Engineer: An exposed phenylalanine sits on a helix of our target, an FCD domain-containing protein from Microbacterium saperdae. We have an 81-residue minibinder to go against it.

Target: MGLVEVHPYRFTAVTEIDAEVIRETRQFAALQTAAMARLAIPRLGEGDRAWASQLADEAAATIHGGGEWLPAHARLLEHLFRRTENRLFSFLLEDLWFVVLRNLTQTDLSMDERVAIATAVTDLGAAILAADVSQAEAAARRMFGNFD

Starting binder: VPKESRELIKEEVKEKLPHKKYVEAFVKELDDNPDLGILEVYYYVLKVVHLVEKAEGLSYELEKEPDFDTDELSVTITRTN

Backbone model:
């Protein structure tokens, strides 16, 4: 499986990414983002919330408009990484996020998927602004597509 | 990602990837977007490497060294075939 054998400081060319690995990667990304939101949101100041909400709106517009959906998430995710105050979790998430990018880089999204993902990102931004951890977790579970 | 980091990444991509059109598009993306964070820059490196692999029938390994405290990123591209 593409996730289990990844060396911490290098990636091989993984030309064997199949639909099951993609589905598993989307699930992993969504659940880890939800966990990150739970850790980060209580630790955000008012300016951090406003900035995160702005990043979310920008990402949603990019995704809805047909732009690159993975880098659109990245600005928001990097902002949140810096605010988890759990060094072990942040360290693991930083390493594993490169695996997520590697596995999902060639994924094409339908317009319906783009609308659903952009809506989830907007919902996450609103939840962060409202400091509503449960709403943020629910939105994060939808940010990388449907896996339920 | 700081300018010096971005310039070194552009140099690595230009040196290692034998596809002028895709490399020029990558360079333009970074030049037009100097504020890109580490994950965004890494995504575009992955993308240009994948495009060249498909177009040329080549295979590459990527190594990266991120530093989220300084927003620096270095990448090394090595052909494996």
């Amino acid at each position: 499986m593409g996730l289990v054998e990844v060396h911490p400081y290098r990636f091989t060319a993984v030309t064997e990414i199949d639909a099951e690995v993609i589905r598993e990667t989307r699930q992993f990304a969504a659940l880890q983002t939800a966990a990150m939101a739970r850790l980060a949101i209580p630790r955000l100041g008012e300016g951090d919330r406003a900035w995160a909400s702005q990043l979310a709106d920008e990402a949603a517009a990019t995704i809805h408009g047909g732009g690159e959906w993975l880098p659109a998430h990245a600005r928001l995710l990097e902002h949140l990484f810096r605010r988890t105050e759990n060094r072990l979790f942040s360290f693991l998430l930083e390493d594993l996020w490169f695996v997520v990018l590697r596995n999902l880089t060639q994924t094409d999204l339908s317009m319906d998927e783009r609308v659903a993902i952009a809506t989830a990102v907007t919902d996450l931004g609103a939840a962060i602004l409202a400091a509503d951890v449960s709403q943020a977790e629910a939105a994060a579970r939808r940010m990388f597509g449907n896996f339920d | 990602v700081p300018k010096e980091s971005r310039e070194l990444i552009k140099e690595e991509v230009k040196e290692k990837l034998p596809h002028k059109k895709y490399v020029e598009a990558f360079v333009k993306e970074l030049d037009d977007n100097p504020d890109l964070g580490i994950l965004e820059v890494y995504y575009y490196v992955l993308k240009v490497v994948h495009l060249v692999e498909k177009a040329e029938g080549l295979s590459y390994e990527l190594e990266k060294e991120p530093d989220f405290d300084t927003d620096e990123l270095s990448v090394t591209i090595t052909r494996t075939n």

Analyst: That is target F98. The binder's third helix lies across it and neighboring L101, with charged target residues E68, R75 and E78 nearby. All structures and binding effects here are computed estimates, untested by experiment.

Engineer: The first mutant changes the binder's third helix: I to T at position 38 and Y to R at position 44. I38 packs against target F98 and hydrogen-bonds through its backbone to E78; Y44 rests on target P71. Does this help or hurt?

Analyst: It is predicted to hurt. Both new residues only graze those partners, probably because polar side chains cover nonpolar surfaces poorly. We keep the starting design.

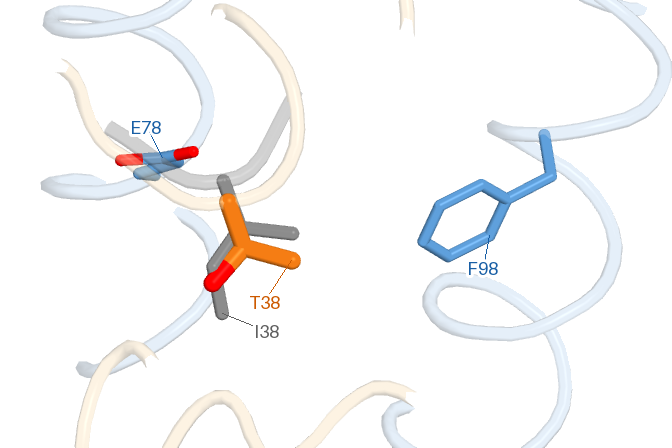
I to T at position 38 near target E78 and F98, with the old side chain gray, the new one orange and target residues blue. These views use one predicted model apiece and draw its polar contacts as dashes; the description keeps to bonds found in a majority of the models.

Engineer: Suppose we swap E to K at position 65, a strand residue with no lasting target contact. Is that an upgrade?

Analyst: More of a wash in the prediction. Binder Y43 gains contact with target L101, but the lysine finds no partner, so its charge seems unimportant. We leave it out.

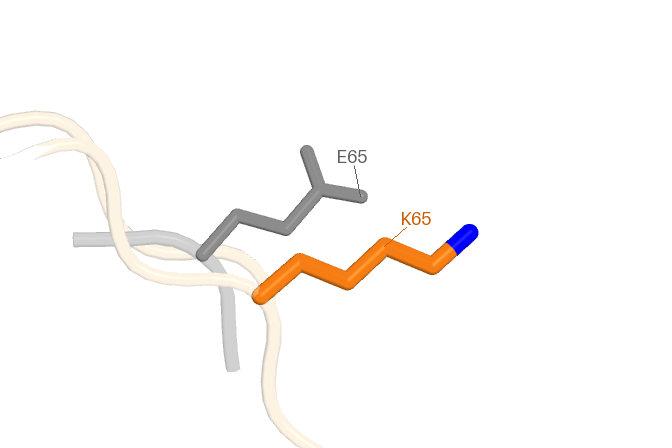
E to K at position 65, with no target residue close enough to draw.

Engineer: Take that same replacement with G to I at position 37 and L to H at position 39. Loop residue G37 grazes target E78. Helical L39 packs against target E78, W97, F98 and L101, with a backbone hydrogen bond to E78. Worth synthesizing for tighter binding?

Analyst: Likely yes; predicted binding improves, and this becomes the working design. I37 covers target A74, R75 and E78, while H39 trades E78 for E94. Binder D35 gains a backbone hydrogen bond to target R75. Since K65 does little alone, the added packing at 37, the histidine, or both probably account for it.

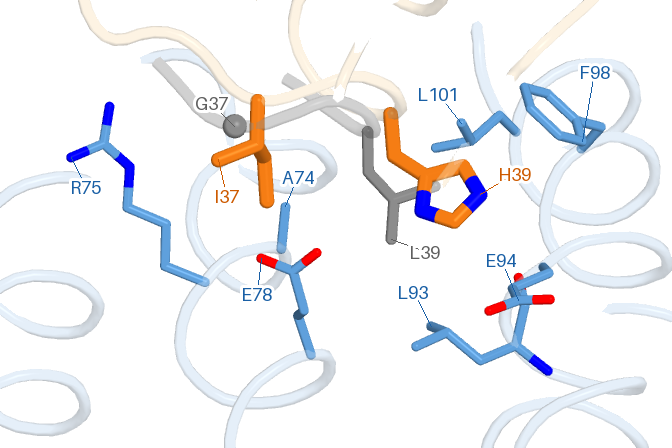
L to H at position 39 and G to I at position 37, with target A74, R75, E78, E94, F98 and L101.

Engineer: Now I to G at position 37, V to L at position 48 and K to G at position 64. I37 has that new packing, helical V48 has no steady partner, and strand residue K64 lies against target F98. Help or hurt?

Analyst: It hurts badly in the prediction. None of the new residues holds a contact, and binder D35 loses its hydrogen bond and salt bridge to target R75. The glycines plausibly remove packing and loosen the backbone, though their effects can't be separated.

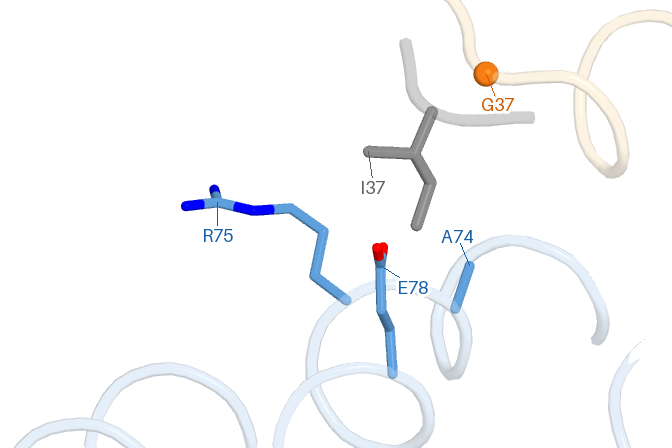
I to G at position 37, with target A74, R75 and E78.

Engineer: Would H to E at position 39, Y to H at position 60 and F to M at position 68 be an upgrade? H39 contacts target E94, W97, F98 and L101, Y60 brushes target A13, and binder F68 packs against target E94 and F98.

Analyst: No, a large predicted downgrade, with no reliable bound arrangement. A carboxylate between hydrophobic residues and target E94 could be costly, as could losing the ring at binder 68, but neither is isolated.

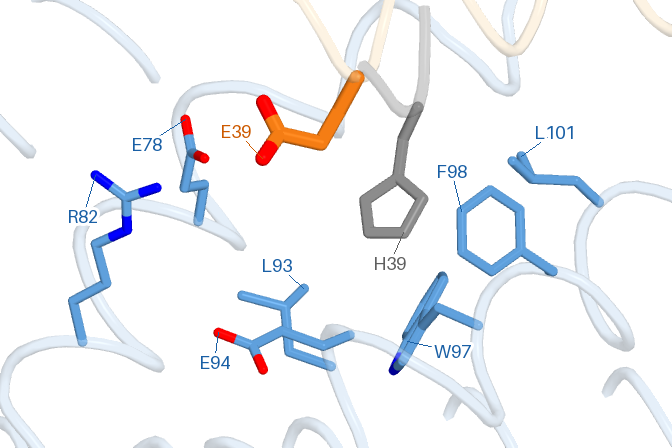
H to E at position 39, overlaid on the working design's pose, with target E78, E94, W97, F98 and L101.

Engineer: Is H to V at position 39 alone, replacing the histidine against that same patch, worth making?

Analyst: No, it is predicted to bind worse. Valine touches target A74 and L101 but misses E94, W97 and F98, and binder E40 loses target A74. It seems too short to span the patch.

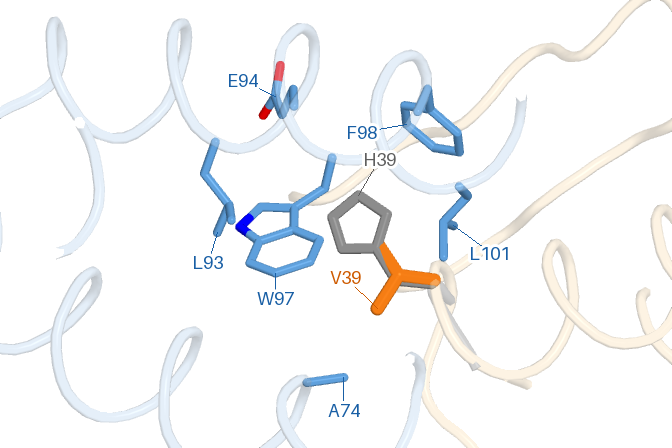
H to V at position 39, with target A74, E94, W97, F98 and L101.

Engineer: Does E to D at position 63, a strand residue without a steady target partner, help or hurt?

Analyst: Neither, by the prediction. The shorter acid also makes no lasting contact, so the working design stands.

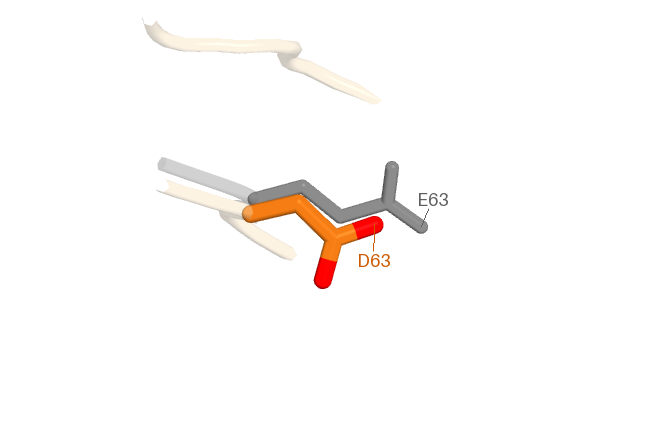
E to D at position 63, with no target residue within drawing range.

Engineer: Consider Y to K at position 43 and D to Q at position 71. Helical Y43 hydrogen-bonds to target E68 and packs against L70, P71 and T105. Binder D71 forms a salt bridge with target R82, though it sits near E78's like charge. An upgrade?

Analyst: No, a severe predicted downgrade, and the binder has no convincing placement. Lysine might pair with target E68 but lacks the ring's broad surface, and glutamine can't form the salt bridge. Either could be responsible.

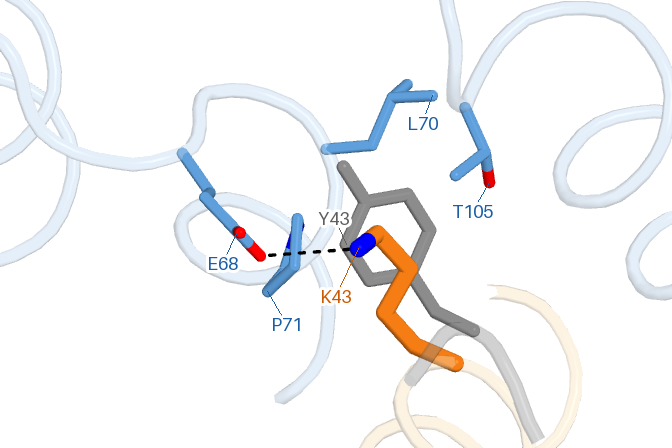
Y to K at position 43, with target E68, L70, P71 and T105.

Engineer: What about H to L at position 39, K to M at position 47 and E to W at position 53? H39 spans the F98 patch, K47 forms a salt bridge with target E68, and E53 skims target A13 and V14. Worth synthesizing?

Analyst: No, predicted binding is far worse, without a trustworthy docking position. The starting design accommodates leucine at 39, so I suspect the lost salt bridge or the bulky tryptophan, without proof.

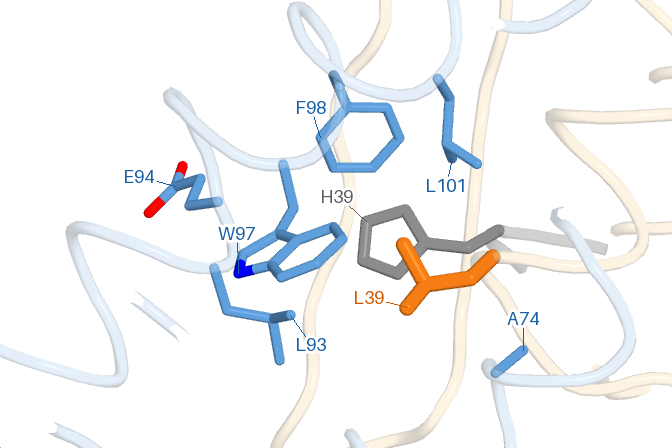
H to L at position 39, with target A74, E94, W97, F98 and L101.

Engineer: Next, E to D at position 63 with K to H at position 64. E63 has no steady partner, and K64 leans on target F98. Help or hurt?

Analyst: It is predicted to help, and both enter the working design. H64 keeps the F98 contact, while binder Y42 gains target L101 and binder L46 gains target T105. D63 still lacks a partner and is neutral alone, pointing to the histidine, whose compact ring may let the helix settle closer.

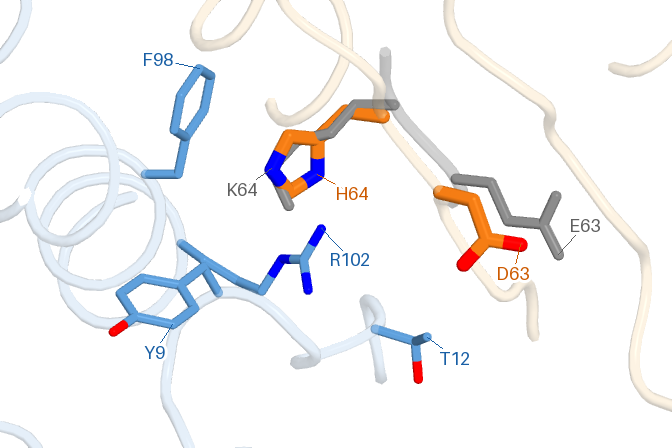
K to H at position 64 and E to D at position 63, with target Y9, T12, F98 and R102.

Engineer: Suppose we use Y to Q at position 42 and H to R at position 64. Both old rings touch target F98, and Y42 also reaches L101. An upgrade?

Analyst: More of a wash in the prediction, though the binder shifts. Q42 keeps only F98; R64 keeps it too and hydrogen-bonds to the backbone of target E94 and D95. Binder H39 moves from target E94 to L93, and binder L46 takes up F98 as I38 leaves it. Gains seem to offset losses, and we keep neither replacement.

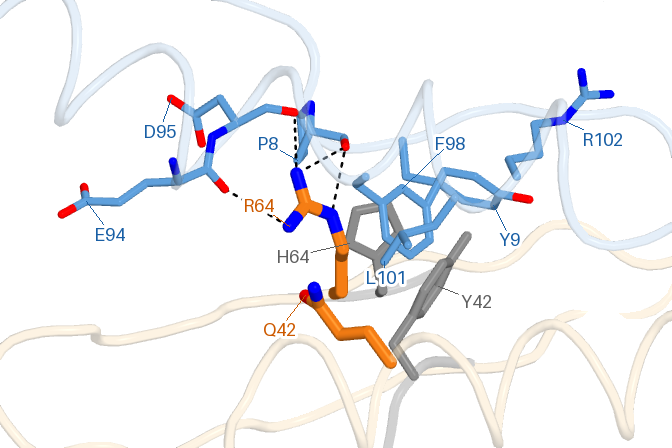
H to R at position 64 and Y to Q at position 42, with target Y9, E94, D95, F98 and L101.

Engineer: Is H to Q at position 50 with L to N at position 62 worth making? Helical H50 packs against target T105 and Q106, and strand residue L62 grazes target R102.

Analyst: No, it is expected to bind worse. Q50 retains both partners, but N62 has none. Binder H39, Y42 and L46 lose target E94, L101 and T105, respectively. Perhaps the leucine supports the helix from behind, though either replacement could contribute.

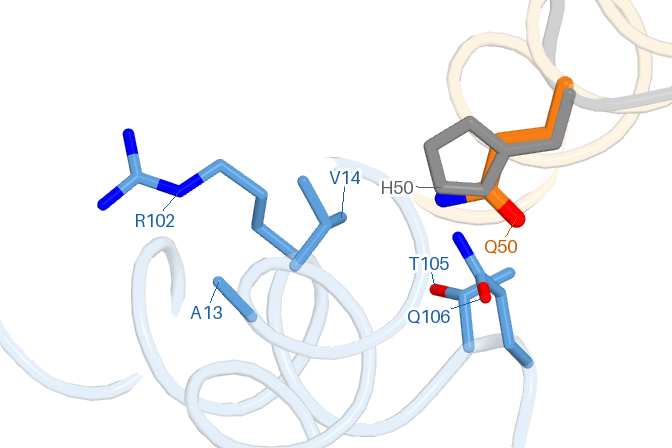
H to Q at position 50, with target V14, R102, T105 and Q106.

Engineer: Does L to S at position 36 help or hurt? This loop leucine only brushes target R75.

Analyst: It hurts greatly in the prediction, leaving no dependable bound pose. That faint contact doesn't explain it. The leucine may anchor the loop that positions binder D35 and I37.

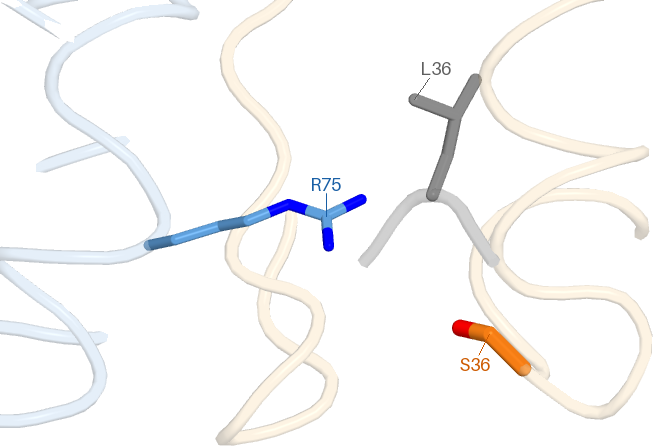
L to S at position 36, overlaid on the working design's pose, with target R75.

Engineer: Would P to A at position 66, where the strand proline packs against target F98, be an upgrade?

Analyst: Yes, a predicted upgrade, and it joins the working design. Alanine still touches F98, and binder H64 now also reaches target Y9. Removing proline's backbone constraint may let the strand fit better.

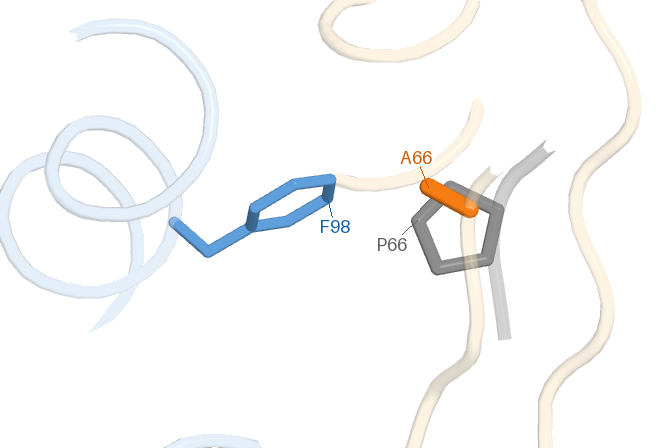
P to A at position 66, with target F98.

Engineer: Take H to L at position 64 and L to I at position 73. H64 contacts target Y9 and F98, while L73, on the second strand, grazes F98. Worth synthesizing?

Analyst: No, its predicted binding is weaker. L64 keeps F98 but loses Y9, and I73 makes no steady contact. A flat ring may bridge those aromatics better, although position 73 could share the blame.

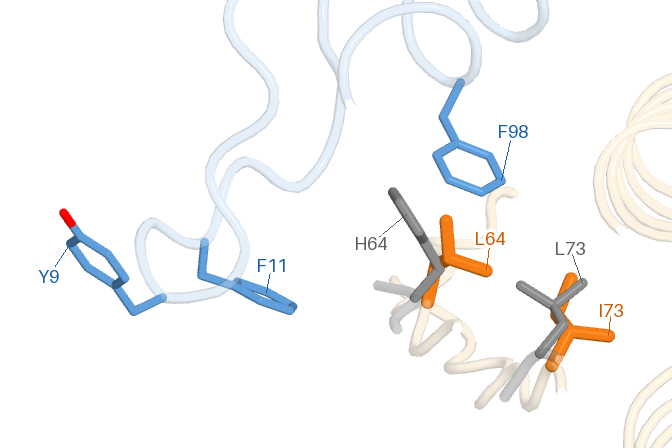
H to L at position 64 and L to I at position 73, with target Y9, F11 and F98.

Engineer: Does E to I at position 61 help or hurt? This strand glutamate forms a salt bridge with target R10.

Analyst: It is predicted to hurt. Isoleucine packs against R10, but that apparently doesn't compensate for losing the charge pair.

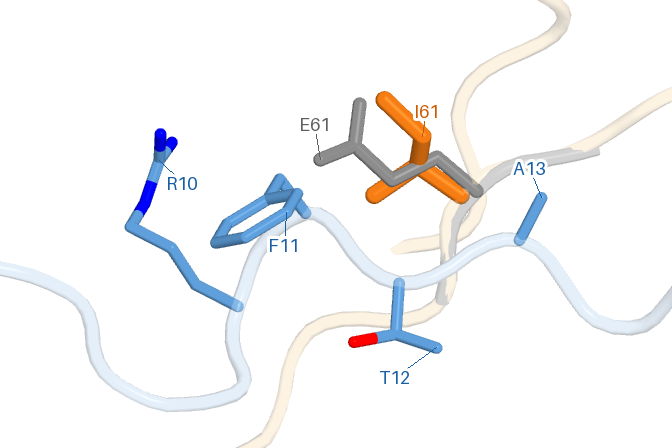
E to I at position 61, with target R10, F11, T12 and A13.

Engineer: Suppose we swap H to N at position 50 and Y to F at position 60. H50 packs against and hydrogen-bonds to target Q106, and Y60 makes a backbone-to-backbone hydrogen bond with target V14. An upgrade?

Analyst: No, a predicted downgrade. N50 still touches Q106, but both hydrogen bonds disappear, and binder H64 loses target Y9. Asparagine may be too short. Dropping the hydroxyl doesn't directly explain a lost backbone bond, so the strand may shift.

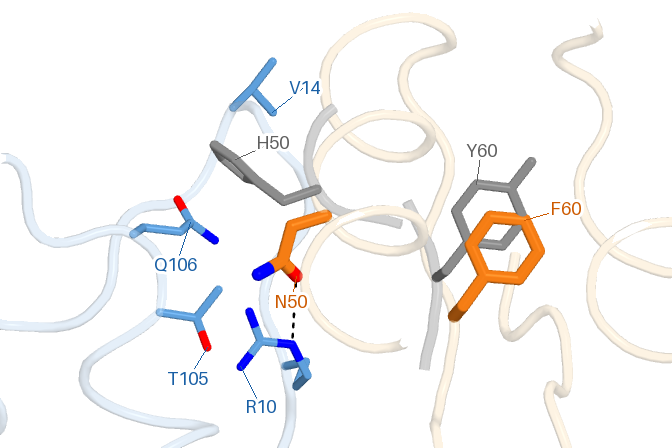
H to N at position 50 and Y to F at position 60, with target R10, V14, T105 and Q106.

Engineer: Which design is best overall, and what does this target want?

Analyst: The working design, carrying I37, H39, D63, H64, K65 and A66. It has a confidently modelled interface and is predicted to bind far better than the start.

Final binder: VPKESRELIKEEVKEKLPHKKYVEAFVKELDDNPDLIIHEVYYYVLKVVHLVEKAEGLSYELDHKADFDTDELSVTITRTN

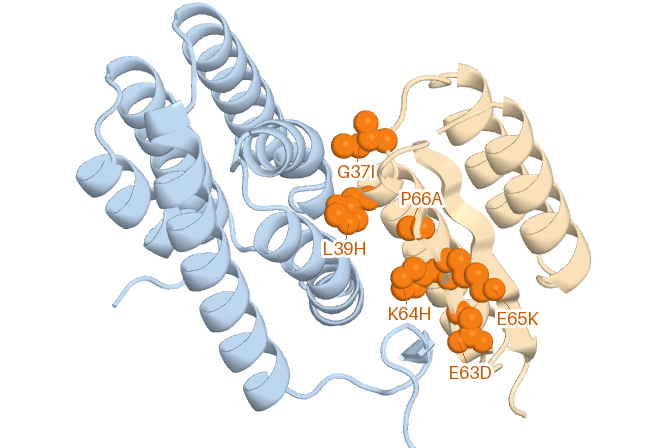
The whole final complex, with the target pale blue, the binder pale orange and side chains that differ from the start as orange spheres.

Analyst: The predictions favor surrounding target F98 with rings and nonpolar surface from binder I38, H39, Y42, H64, A66 and F68. Position 39 needs reach, and 66 prefers alanine to proline. Binder I37 covers target A74, R75 and E78, while binder Y43 supplies a ring against target L70 and P71 and a hydrogen bond to E68.

Around the rim, they favor complementary charges: binder D35 and E40 with target R75, binder K47 with target E68, binder E61 with target R10, and binder D71 with target R82. Binder H50 and Y60 add hydrogen bonds.

Single replacements argue against serine at 36, valine at 39 and isoleucine at 61. Combined mutants suggest, less certainly, avoiding glycine at 37 and 64, an acid at 39, and losing the ring at 43 or the charge at 47.